# Reshaping a minibinder for D-aminoacyl-tRNA deacylase

D-aminoacyl-tRNA deacylase is an enzyme that removes D-amino acids mistakenly attached to tRNA. The site on this target combines beta strands, one face of a helix and several neighbouring loops.

The target sequence, which may be one domain of the protein: MRAVLQRVTKASVTVDSEVVGAIEKGICILVGITVNDEAKDIDYIVRKVLNLRIFDDESGKMWKKSVKDLDLEILSVSQFTLHAKTEKGSKPDFHLAMSSQTSKVFYETFLEKLRSAYKPDKIQGS

The starting binder, 66 residues long: QRELILEVPEPDPEFIEIDPDDPSPSNRARILNEAERERLLRILRLPDSEEIEGGQYVQRYRLEPQ

Here is the predicted structure of the unmutated complex.
């Protein structure tokens, strides 16, 4: 399991030009899931996402505040290609990728744990 | 074809990684270097950035369908 975070002043996700999730200030998370991922990997990422000090404090000192400290929003999206093994121009090797059905269940478990550990109204998931 | 697009106005260039299998030193953020960032952006298959009225950039990430 791998997560890549980006600080945002706002972000949105659209499907066929329809907005299905949007946040203002906070973070955007790209989440990649593999066949070897376990519940402990979810717990680790949830803890890190909420507690990493990646925002400035009131004095402008960098790396002092977490998303949770500042009561900011989180937009999460699944991106299983974060684990792609092939560098070729052909189809990516999905050998390590979880099946689409199993990975949906695992990702929904991640979102549920994230909402539980933080605030449901601050979490947008797609 | 359905498209899932993540849109980020005025994108922050810093991407922060969390990997349970390669934990960084305790409680420190790992920022992707330039090569890692470029590799990530190729994986995301981004559309071109757009200048919007008032000179604002919006970066769009093409995501896999859910």
């Amino acid at each position: 399991m791998r997560a890549v975070l980006q600080r945002v002043t706002k972000a949105s996700v659209t499907v066929d030009s329809e907005v299905v999730g949007a946040i203002e200030k906070g973070i955007c998370i790209l989440v990649g899931i593999t066949v070897n991922d376990e519940a402990k990997d979810i717990d680790y990422i949830v803890r890190k996402v909420l507690n990493l000090r990646i925002f400035d404090d009131e004095s402008g000192k960098m790396w002092k505040k977490s998303v949770k400290d500042l009561d900011l929003e989180i937009l999460s999206v699944s991106q299983f290609t974060l684990h792609a093994k092939t560098e070729k121009g052909s189809k990516p090797d999905f050998h390590l990728a979880m099946s689409s059905q199993t990975s949906k269940v695992f990702y929904e478990t991640f979102l549920e744990k994230l909402r539980s550990a933080y605030k449901p109204d601050k979490i947008q998931g797609s | 074809q359905r498209e899932l697009i993540l849109e980020v106005p005025e994108p922050d260039p810093e991407f922060i990684e969390i990997d349970p299998d390669d934990p960084s030193p305790s409680n420190r953020a790992r920022i992707l270097n330039e090569a890692e960032r470029e590799r990530l952006l190729r994986i995301l298959r981004l559309p071109d950035s757009e200048e919007i009225e008032g000179g604002q950039y919006v970066q769009r990430y093409r995501l896999e369908p859910q």

All structures and binding outcomes here are computed predictions, with no measurements behind them. Each trial applies changes chosen by a script to the parent sequence, meaning the best design so far. Residues belong to the binder unless marked as the target's.

## Valine in place of Ile16

What does valine in place of Ile16 do to binding? The predicted effect is neutral. Valine keeps the backbone hydrogen bond to target Leu5 but, being a carbon shorter, loses contact with target Ile54 and Trp63. That packing seems dispensable here, though the parent sequence keeps its isoleucine.

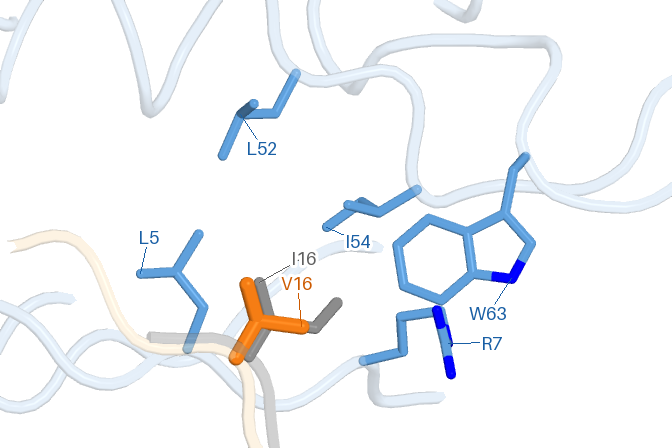
Valine (orange) in place of Ile16 (gray), with target residues including Leu5, Ile54 and Trp63 in blue. Dashes in these pictures mark polar contacts in a single prediction; the text goes by what most predictions agree on, which may be fewer bonds.

## Histidine in place of Glu3, asparagine in place of Ile43

Do histidine in place of Glu3 and asparagine in place of Ile43 weaken or strengthen binding? Neither: predicted binding is steady, and the parent sequence stays. His3 gains a backbone hydrogen bond with target Asp16, while Asn43, in the binder's helix, gives up isoleucine's contact with target Thr81. The two effects may cancel, or both may be small.

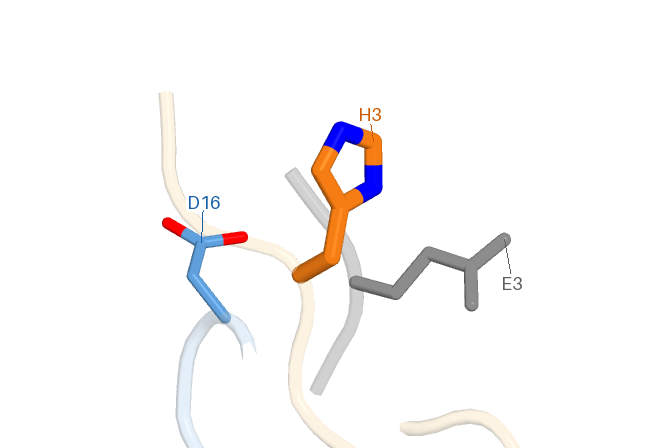
Histidine in place of Glu3, beside target Asp16.

## Lysine in place of Glu17, tyrosine in place of Pro23

Is complex formation favoured by lysine in place of Glu17 and tyrosine in place of Pro23? It is strongly disfavoured in the prediction. Reversing the charge at position 17 removes a salt bridge to target Arg2, and Tyr23 loses the contact that proline makes with Tyr44 on the target's helix. This trial cannot divide the blame between them.

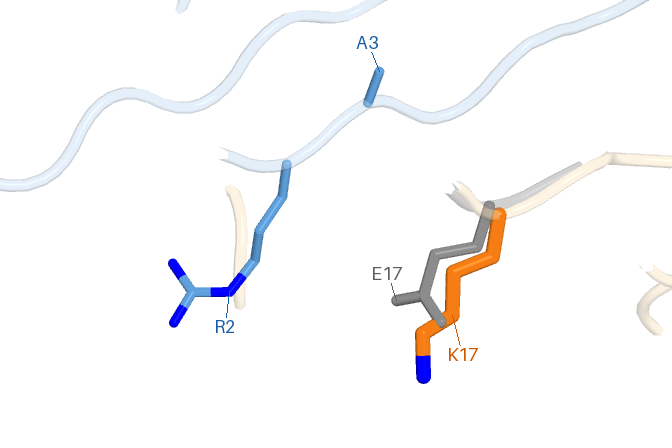
Lysine in place of Glu17, with target Arg2 and Ala3.

## Valine in place of Ile18, phenylalanine in place of Leu32

Does the variant with valine in place of Ile18 and phenylalanine in place of Leu32 outperform the parent sequence? No, it is predicted to bind far worse. Ile18 sits between a strand and a helix of the target. Valine keeps the backbone bond to target Ala3 but no longer reaches target Leu5, Val49 or Leu52.

Position 32 has little contact with the target either way. An underfilled hydrophobic pocket is therefore a likely cause, although the phenylalanine could contribute.

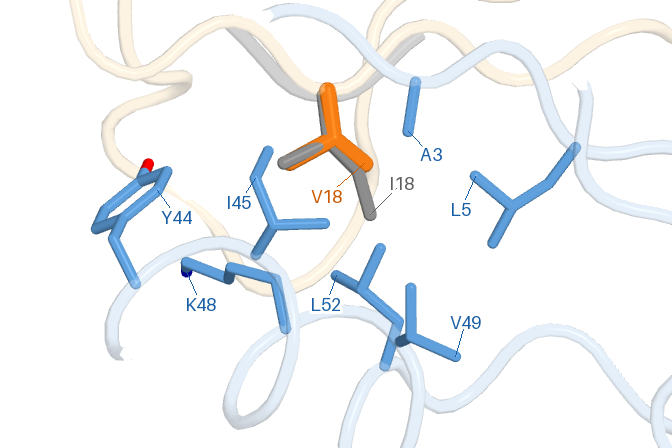
Valine in place of Ile18, among target Leu5, Tyr44, Ile45, Lys48, Val49 and Leu52.

## Tryptophan in place of Phe15, lysine in place of Glu17

Do tryptophan in place of Phe15 and lysine in place of Glu17 reduce affinity? No, computed affinity stays about level, and neither is adopted. The larger ring rests against target Val4 and Gln6, as phenylalanine does. Lys17 again loses the salt bridge to target Arg2, which now touches the binder's Asp19.

The bridge thus looks expendable. That casts suspicion on Tyr23 in the earlier pairing, unless tryptophan is compensating here.

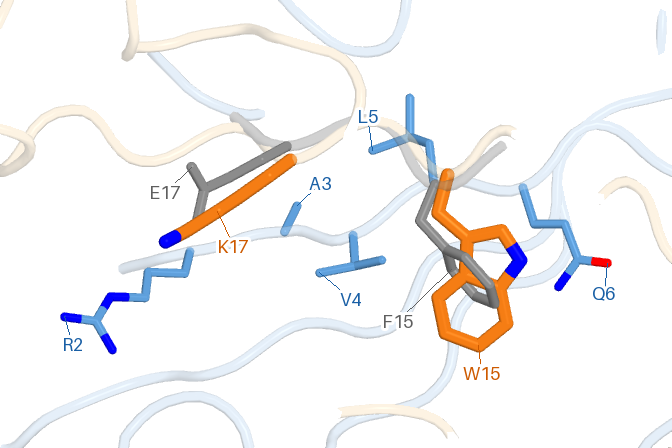
Tryptophan in place of Phe15 and lysine in place of Glu17, along target Arg2 to Gln6.

## Asparagine in place of Asp12, methionine in place of Glu64

Do asparagine in place of Asp12 and methionine in place of Glu64 cost anything? Yes, predicted binding falls. Uncharged Asn12 loses both the salt bridge to target Arg7 and a backbone hydrogen bond to target Gln6. Met64 still lies against target Phe80, but its side chain gives up glutamate's hydrogen bond to that residue's backbone. Either change could be responsible.

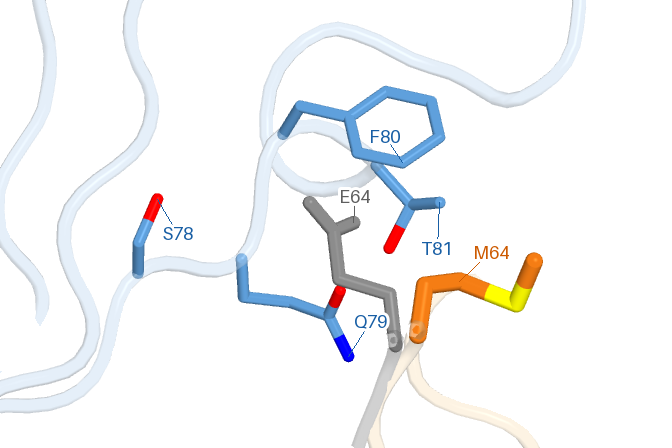
Methionine in place of Glu64, near target Gln79, Phe80 and Thr81.

## Aspartate in place of Glu7

What is the effect of aspartate in place of Glu7? The prediction is strongly negative. Glu7 sits in the binder's first strand and pairs backbone to backbone with target Ser12. The variant cannot be placed reliably on the target, so its contacts are unknown. Aspartate generally suits strands less well than glutamate, which offers a tentative explanation.

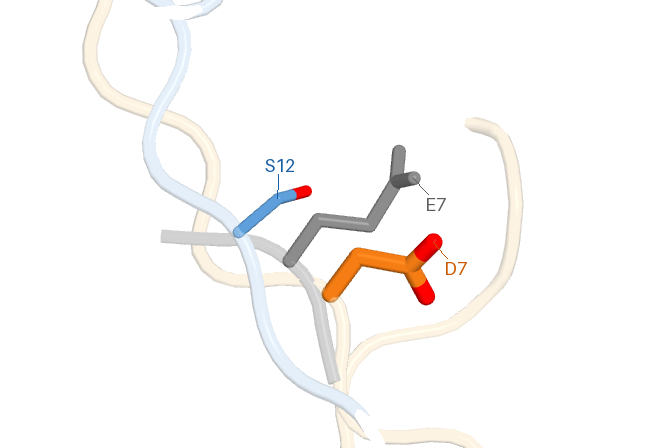
Aspartate in place of Glu7, with target Ser12.

## Arginine in place of Leu4, isoleucine in place of Pro9

Do arginine in place of Leu4 and isoleucine in place of Pro9 weaken or strengthen binding? They strengthen predicted binding, and both enter the parent sequence. Arg4 trades contact with target Val13 for a hydrogen bond to the backbone of target Ser78.

Ile9 has the backbone NH that proline lacks, and it pairs with target Thr9 and Lys10. Nearby, Asp12 gains a backbone bond with target Arg7. Longer strand pairing plausibly helps, but neither change is tested alone.

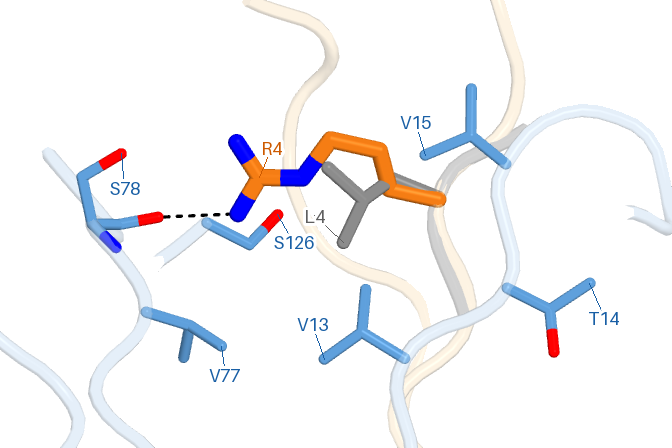
Arginine in place of Leu4, with target Val13, Val15 and Ser78.

## Proline in place of Glu64

Is complex formation favoured or disfavoured by proline in place of Glu64? It is favoured in the prediction, and the proline is carried forward. Pro64 stays against target Gln79 but loses a hydrogen bond to it and a contact with target Thr81.

The gains lie elsewhere: Arg4 and Gln66 both form hydrogen bonds with target Gln79, and Gln66 settles against target Ser78. Proline's restricted backbone may steer the binder's tail into this arrangement.

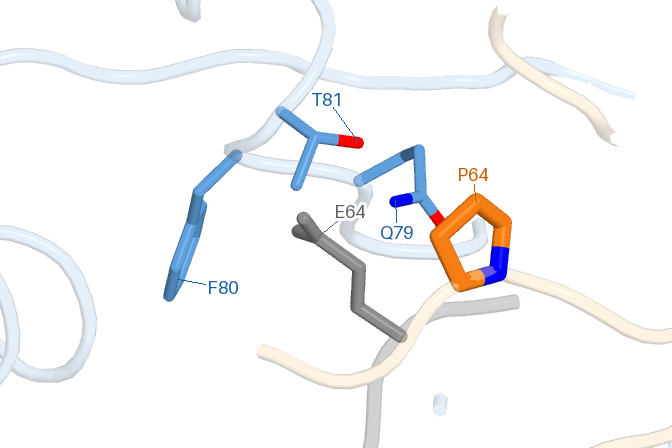
Proline in place of Glu64, beside target Gln79, Phe80 and Thr81.

## Phenylalanine in place of Pro20, tyrosine in place of Ser24

Does a binder with phenylalanine in place of Pro20 and tyrosine in place of Ser24 beat the parent sequence? No, it is predicted to underperform. Phe20 touches the same target residues as proline. Tyr24, however, loses serine's backbone hydrogen bonds to target Tyr44 and Lys48, and Pro23 slips off target Tyr44. The bulky rings may distort the loop lying along this helix.

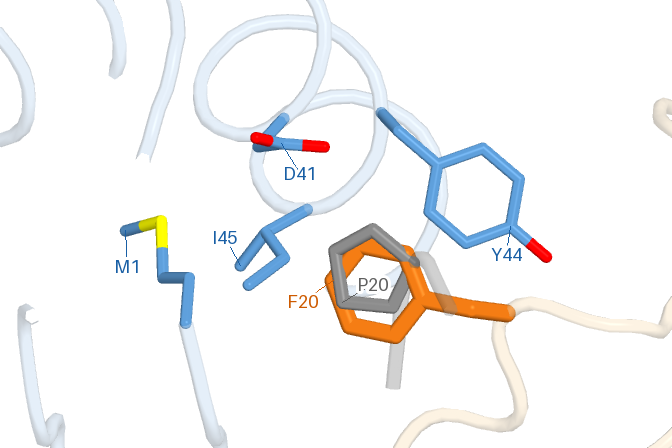
Phenylalanine in place of Pro20, with target Asp41, Tyr44 and Ile45.

## Valine in place of Asp12, arginine in place of Glu14

Do valine in place of Asp12 and arginine in place of Glu14 reduce affinity? Yes, expected affinity drops. Both acidic residues form salt bridges with target Arg7 in the parent sequence. Val12 makes no lasting contact, and Arg14 brings a positive charge close to that same arginine, probably turning attraction into repulsion.

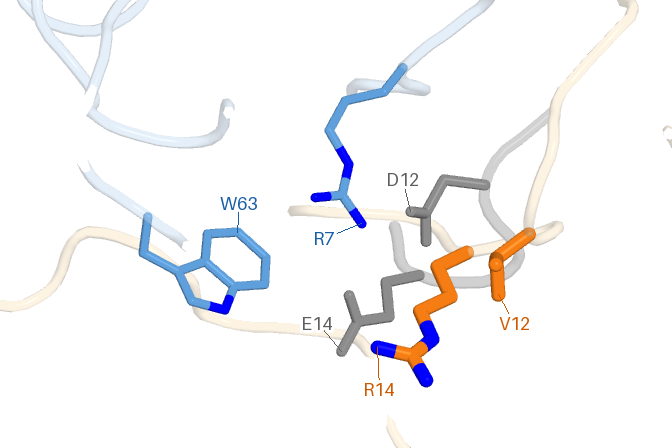
Valine in place of Asp12 and arginine in place of Glu14, with target Arg7 and Trp63.

## Valine in place of Leu44, methionine in place of Gln66

Is there a price for valine in place of Leu44 and methionine in place of Gln66? Yes, modelled binding weakens. The shorter Val44 leaves target Leu30 and touches target Gln79. Met66 lies against target Ser78 and Lys104 but lacks the amide with which glutamine bonds to target Ser78, Gln79 and Phe80. Lost packing and lost hydrogen bonds may both matter.

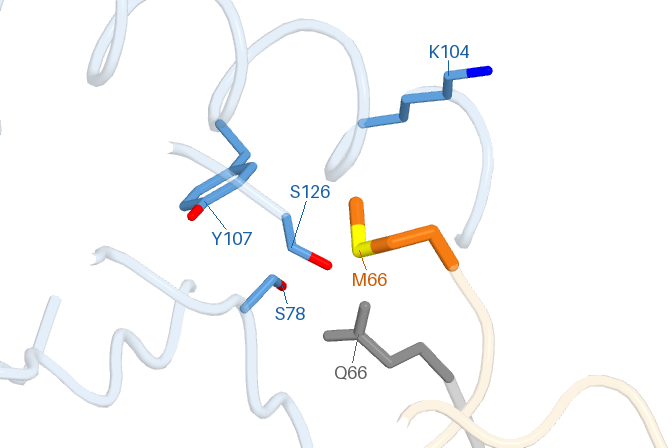
Methionine in place of Gln66 near target Ser78 and Lys104, with the old binder laid onto the new pose.

## Methionine in place of Asp12, valine in place of Phe15

How do methionine in place of Asp12 and valine in place of Phe15 affect binding? The predicted effect is negative. Met12 keeps the backbone bonds to target Gln6 and Arg7 but cannot form the salt bridge. Val15 only grazes target Val4 and Gln6, which the aromatic ring covers, so it may simply be too small. The changes' separate effects are unknown.

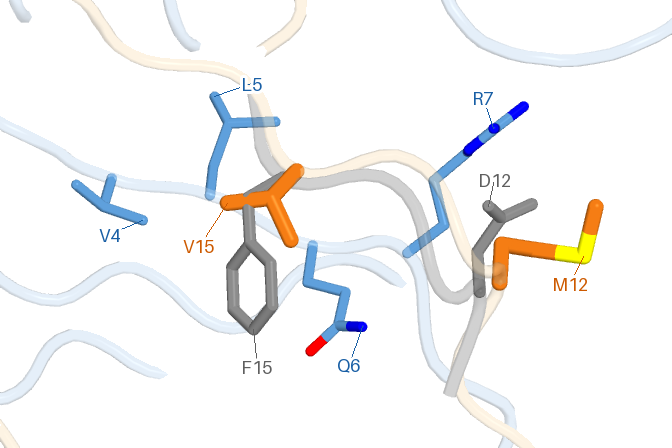
Methionine in place of Asp12 and valine in place of Phe15, along target Val4 to Arg7.

## Tyrosine in place of Leu63

Does tyrosine in place of Leu63 weaken or strengthen binding? It weakens predicted binding greatly. Leucine makes only glancing contact, whereas tyrosine presses against target Leu30 and Val77. Meanwhile, Arg4 and Gln66 lose their hydrogen bonds with target Gln79, and Gln66 stops packing against target Ser78. These are the contacts that arrive with Pro64, which suggests that making room for the ring displaces the tail.

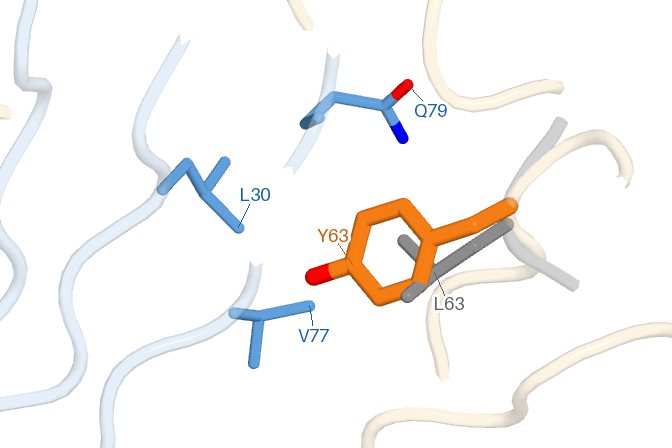
Tyrosine in place of Leu63, with target Leu30, Val77 and Gln79.

## Threonine in place of Asp12, glycine in place of Arg45

Does the variant with threonine in place of Asp12 and glycine in place of Arg45 outperform the parent sequence? Yes, it is predicted to bind better, and both changes are kept. Thr12 preserves the backbone bonds to target Gln6 and Arg7 and replaces the salt bridge with a hydrogen bond, so a charge here appears unnecessary.

Position 45 has no stable contact with the target before or after. Leu40 does gain contact with target Val4, and glycine might help indirectly by letting the binder's helix shift.

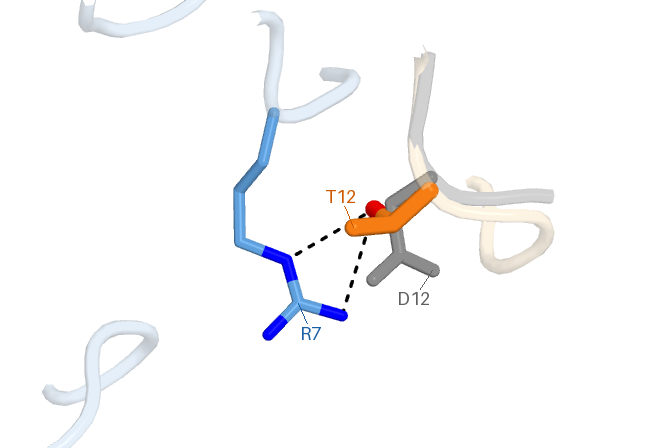
Threonine in place of Asp12, beside target Arg7.

## Aspartate in place of Glu3, alanine in place of Leu44

Do aspartate in place of Glu3 and alanine in place of Leu44 lower affinity? Yes, computed affinity falls. Asp3 loses the backbone bonding to target Asp16, and the small Ala44 hardly reaches target Leu30. As with valine, shortening Leu44 accompanies a loss, though again a second change clouds the cause.

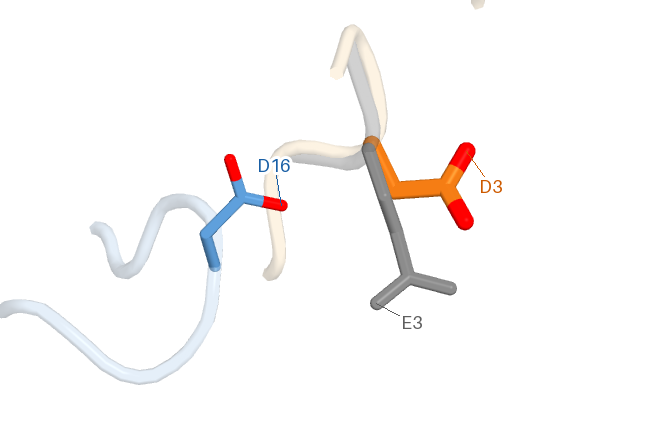
Aspartate in place of Glu3, near target Asp16.

## Proline in place of Ile9, phenylalanine in place of Arg39

Do proline in place of Ile9 and phenylalanine in place of Arg39 cost any binding? Yes, the predicted loss is large. Proline still touches target Lys10, but the backbone pairing with target Thr9 and Lys10 disappears, and Val8, Glu10 and Pro11 lose contacts too. Phe39 gains a contact with target Lys85. Its effect cannot be separated out, but the result fits the idea that position 9 needs a backbone NH.

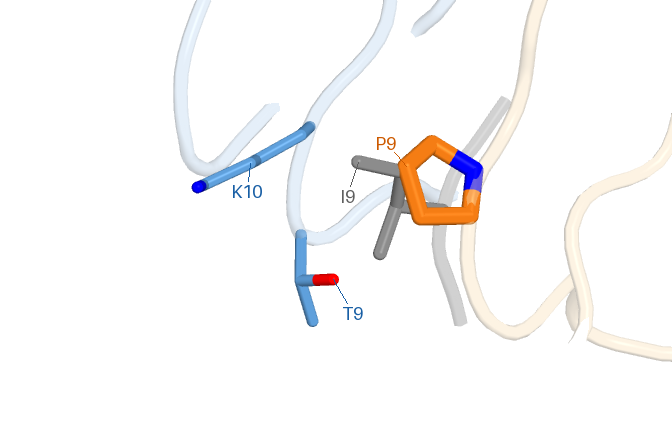
Proline in place of Ile9, with target Thr9 and Lys10.

## The resulting design

The best sequence overall: QRERILEVIEPTPEFIEIDPDDPSPSNRARILNEAERERLLRILGLPDSEEIEGGQYVQRYRLPPQ

It carries arginine in place of Leu4, isoleucine in place of Pro9, threonine in place of Asp12, glycine in place of Arg45 and proline in place of Glu64. It is predicted to bind far better than the starting design, and its interface is modelled with confidence.

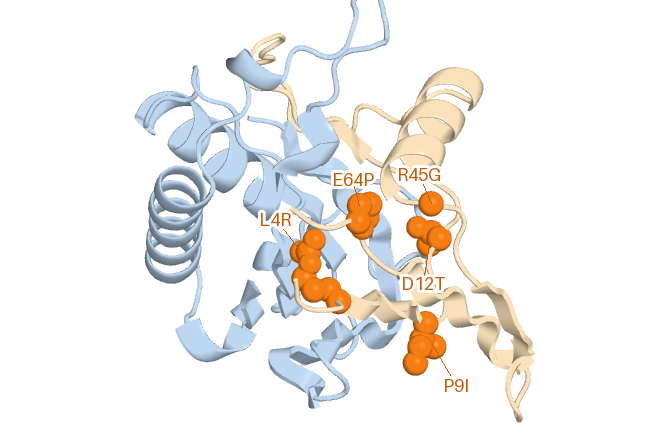
The final complex, with the target in pale blue, the binder in pale orange and the side chains that differ from the start as orange spheres.

## What this target wants from a binder

The predictions favour backbone pairing with the target's strands, through binder positions 5, 7, 9, 16 and 18. Residues that suit a strand do well here, including glutamate at 7 and isoleucine at 9.

They also appear to favour hydrophobic side chains large enough to reach their partners: isoleucine at 18 for the pocket beside the target's helix, an aromatic ring at 15 over target Val4, and leucine at 44 against target Leu30. The evidence for each comes from paired changes.

Around target Arg7, the preferred combination is a small hydrogen-bonding residue at 12 and an acid at 14. Near target Ser78 to Phe80, it is the polar side chains of Arg4 and Gln66, apparently helped into position by Pro64.

The predictions argue against aspartate at 7 and tyrosine at 63. Less directly, they argue against proline at 9, a positive charge at 14 and bulky rings in the loop from 20 to 24. A side chain that adds contacts of its own can still lower predicted binding when neighbouring hydrogen bonds are lost along the way.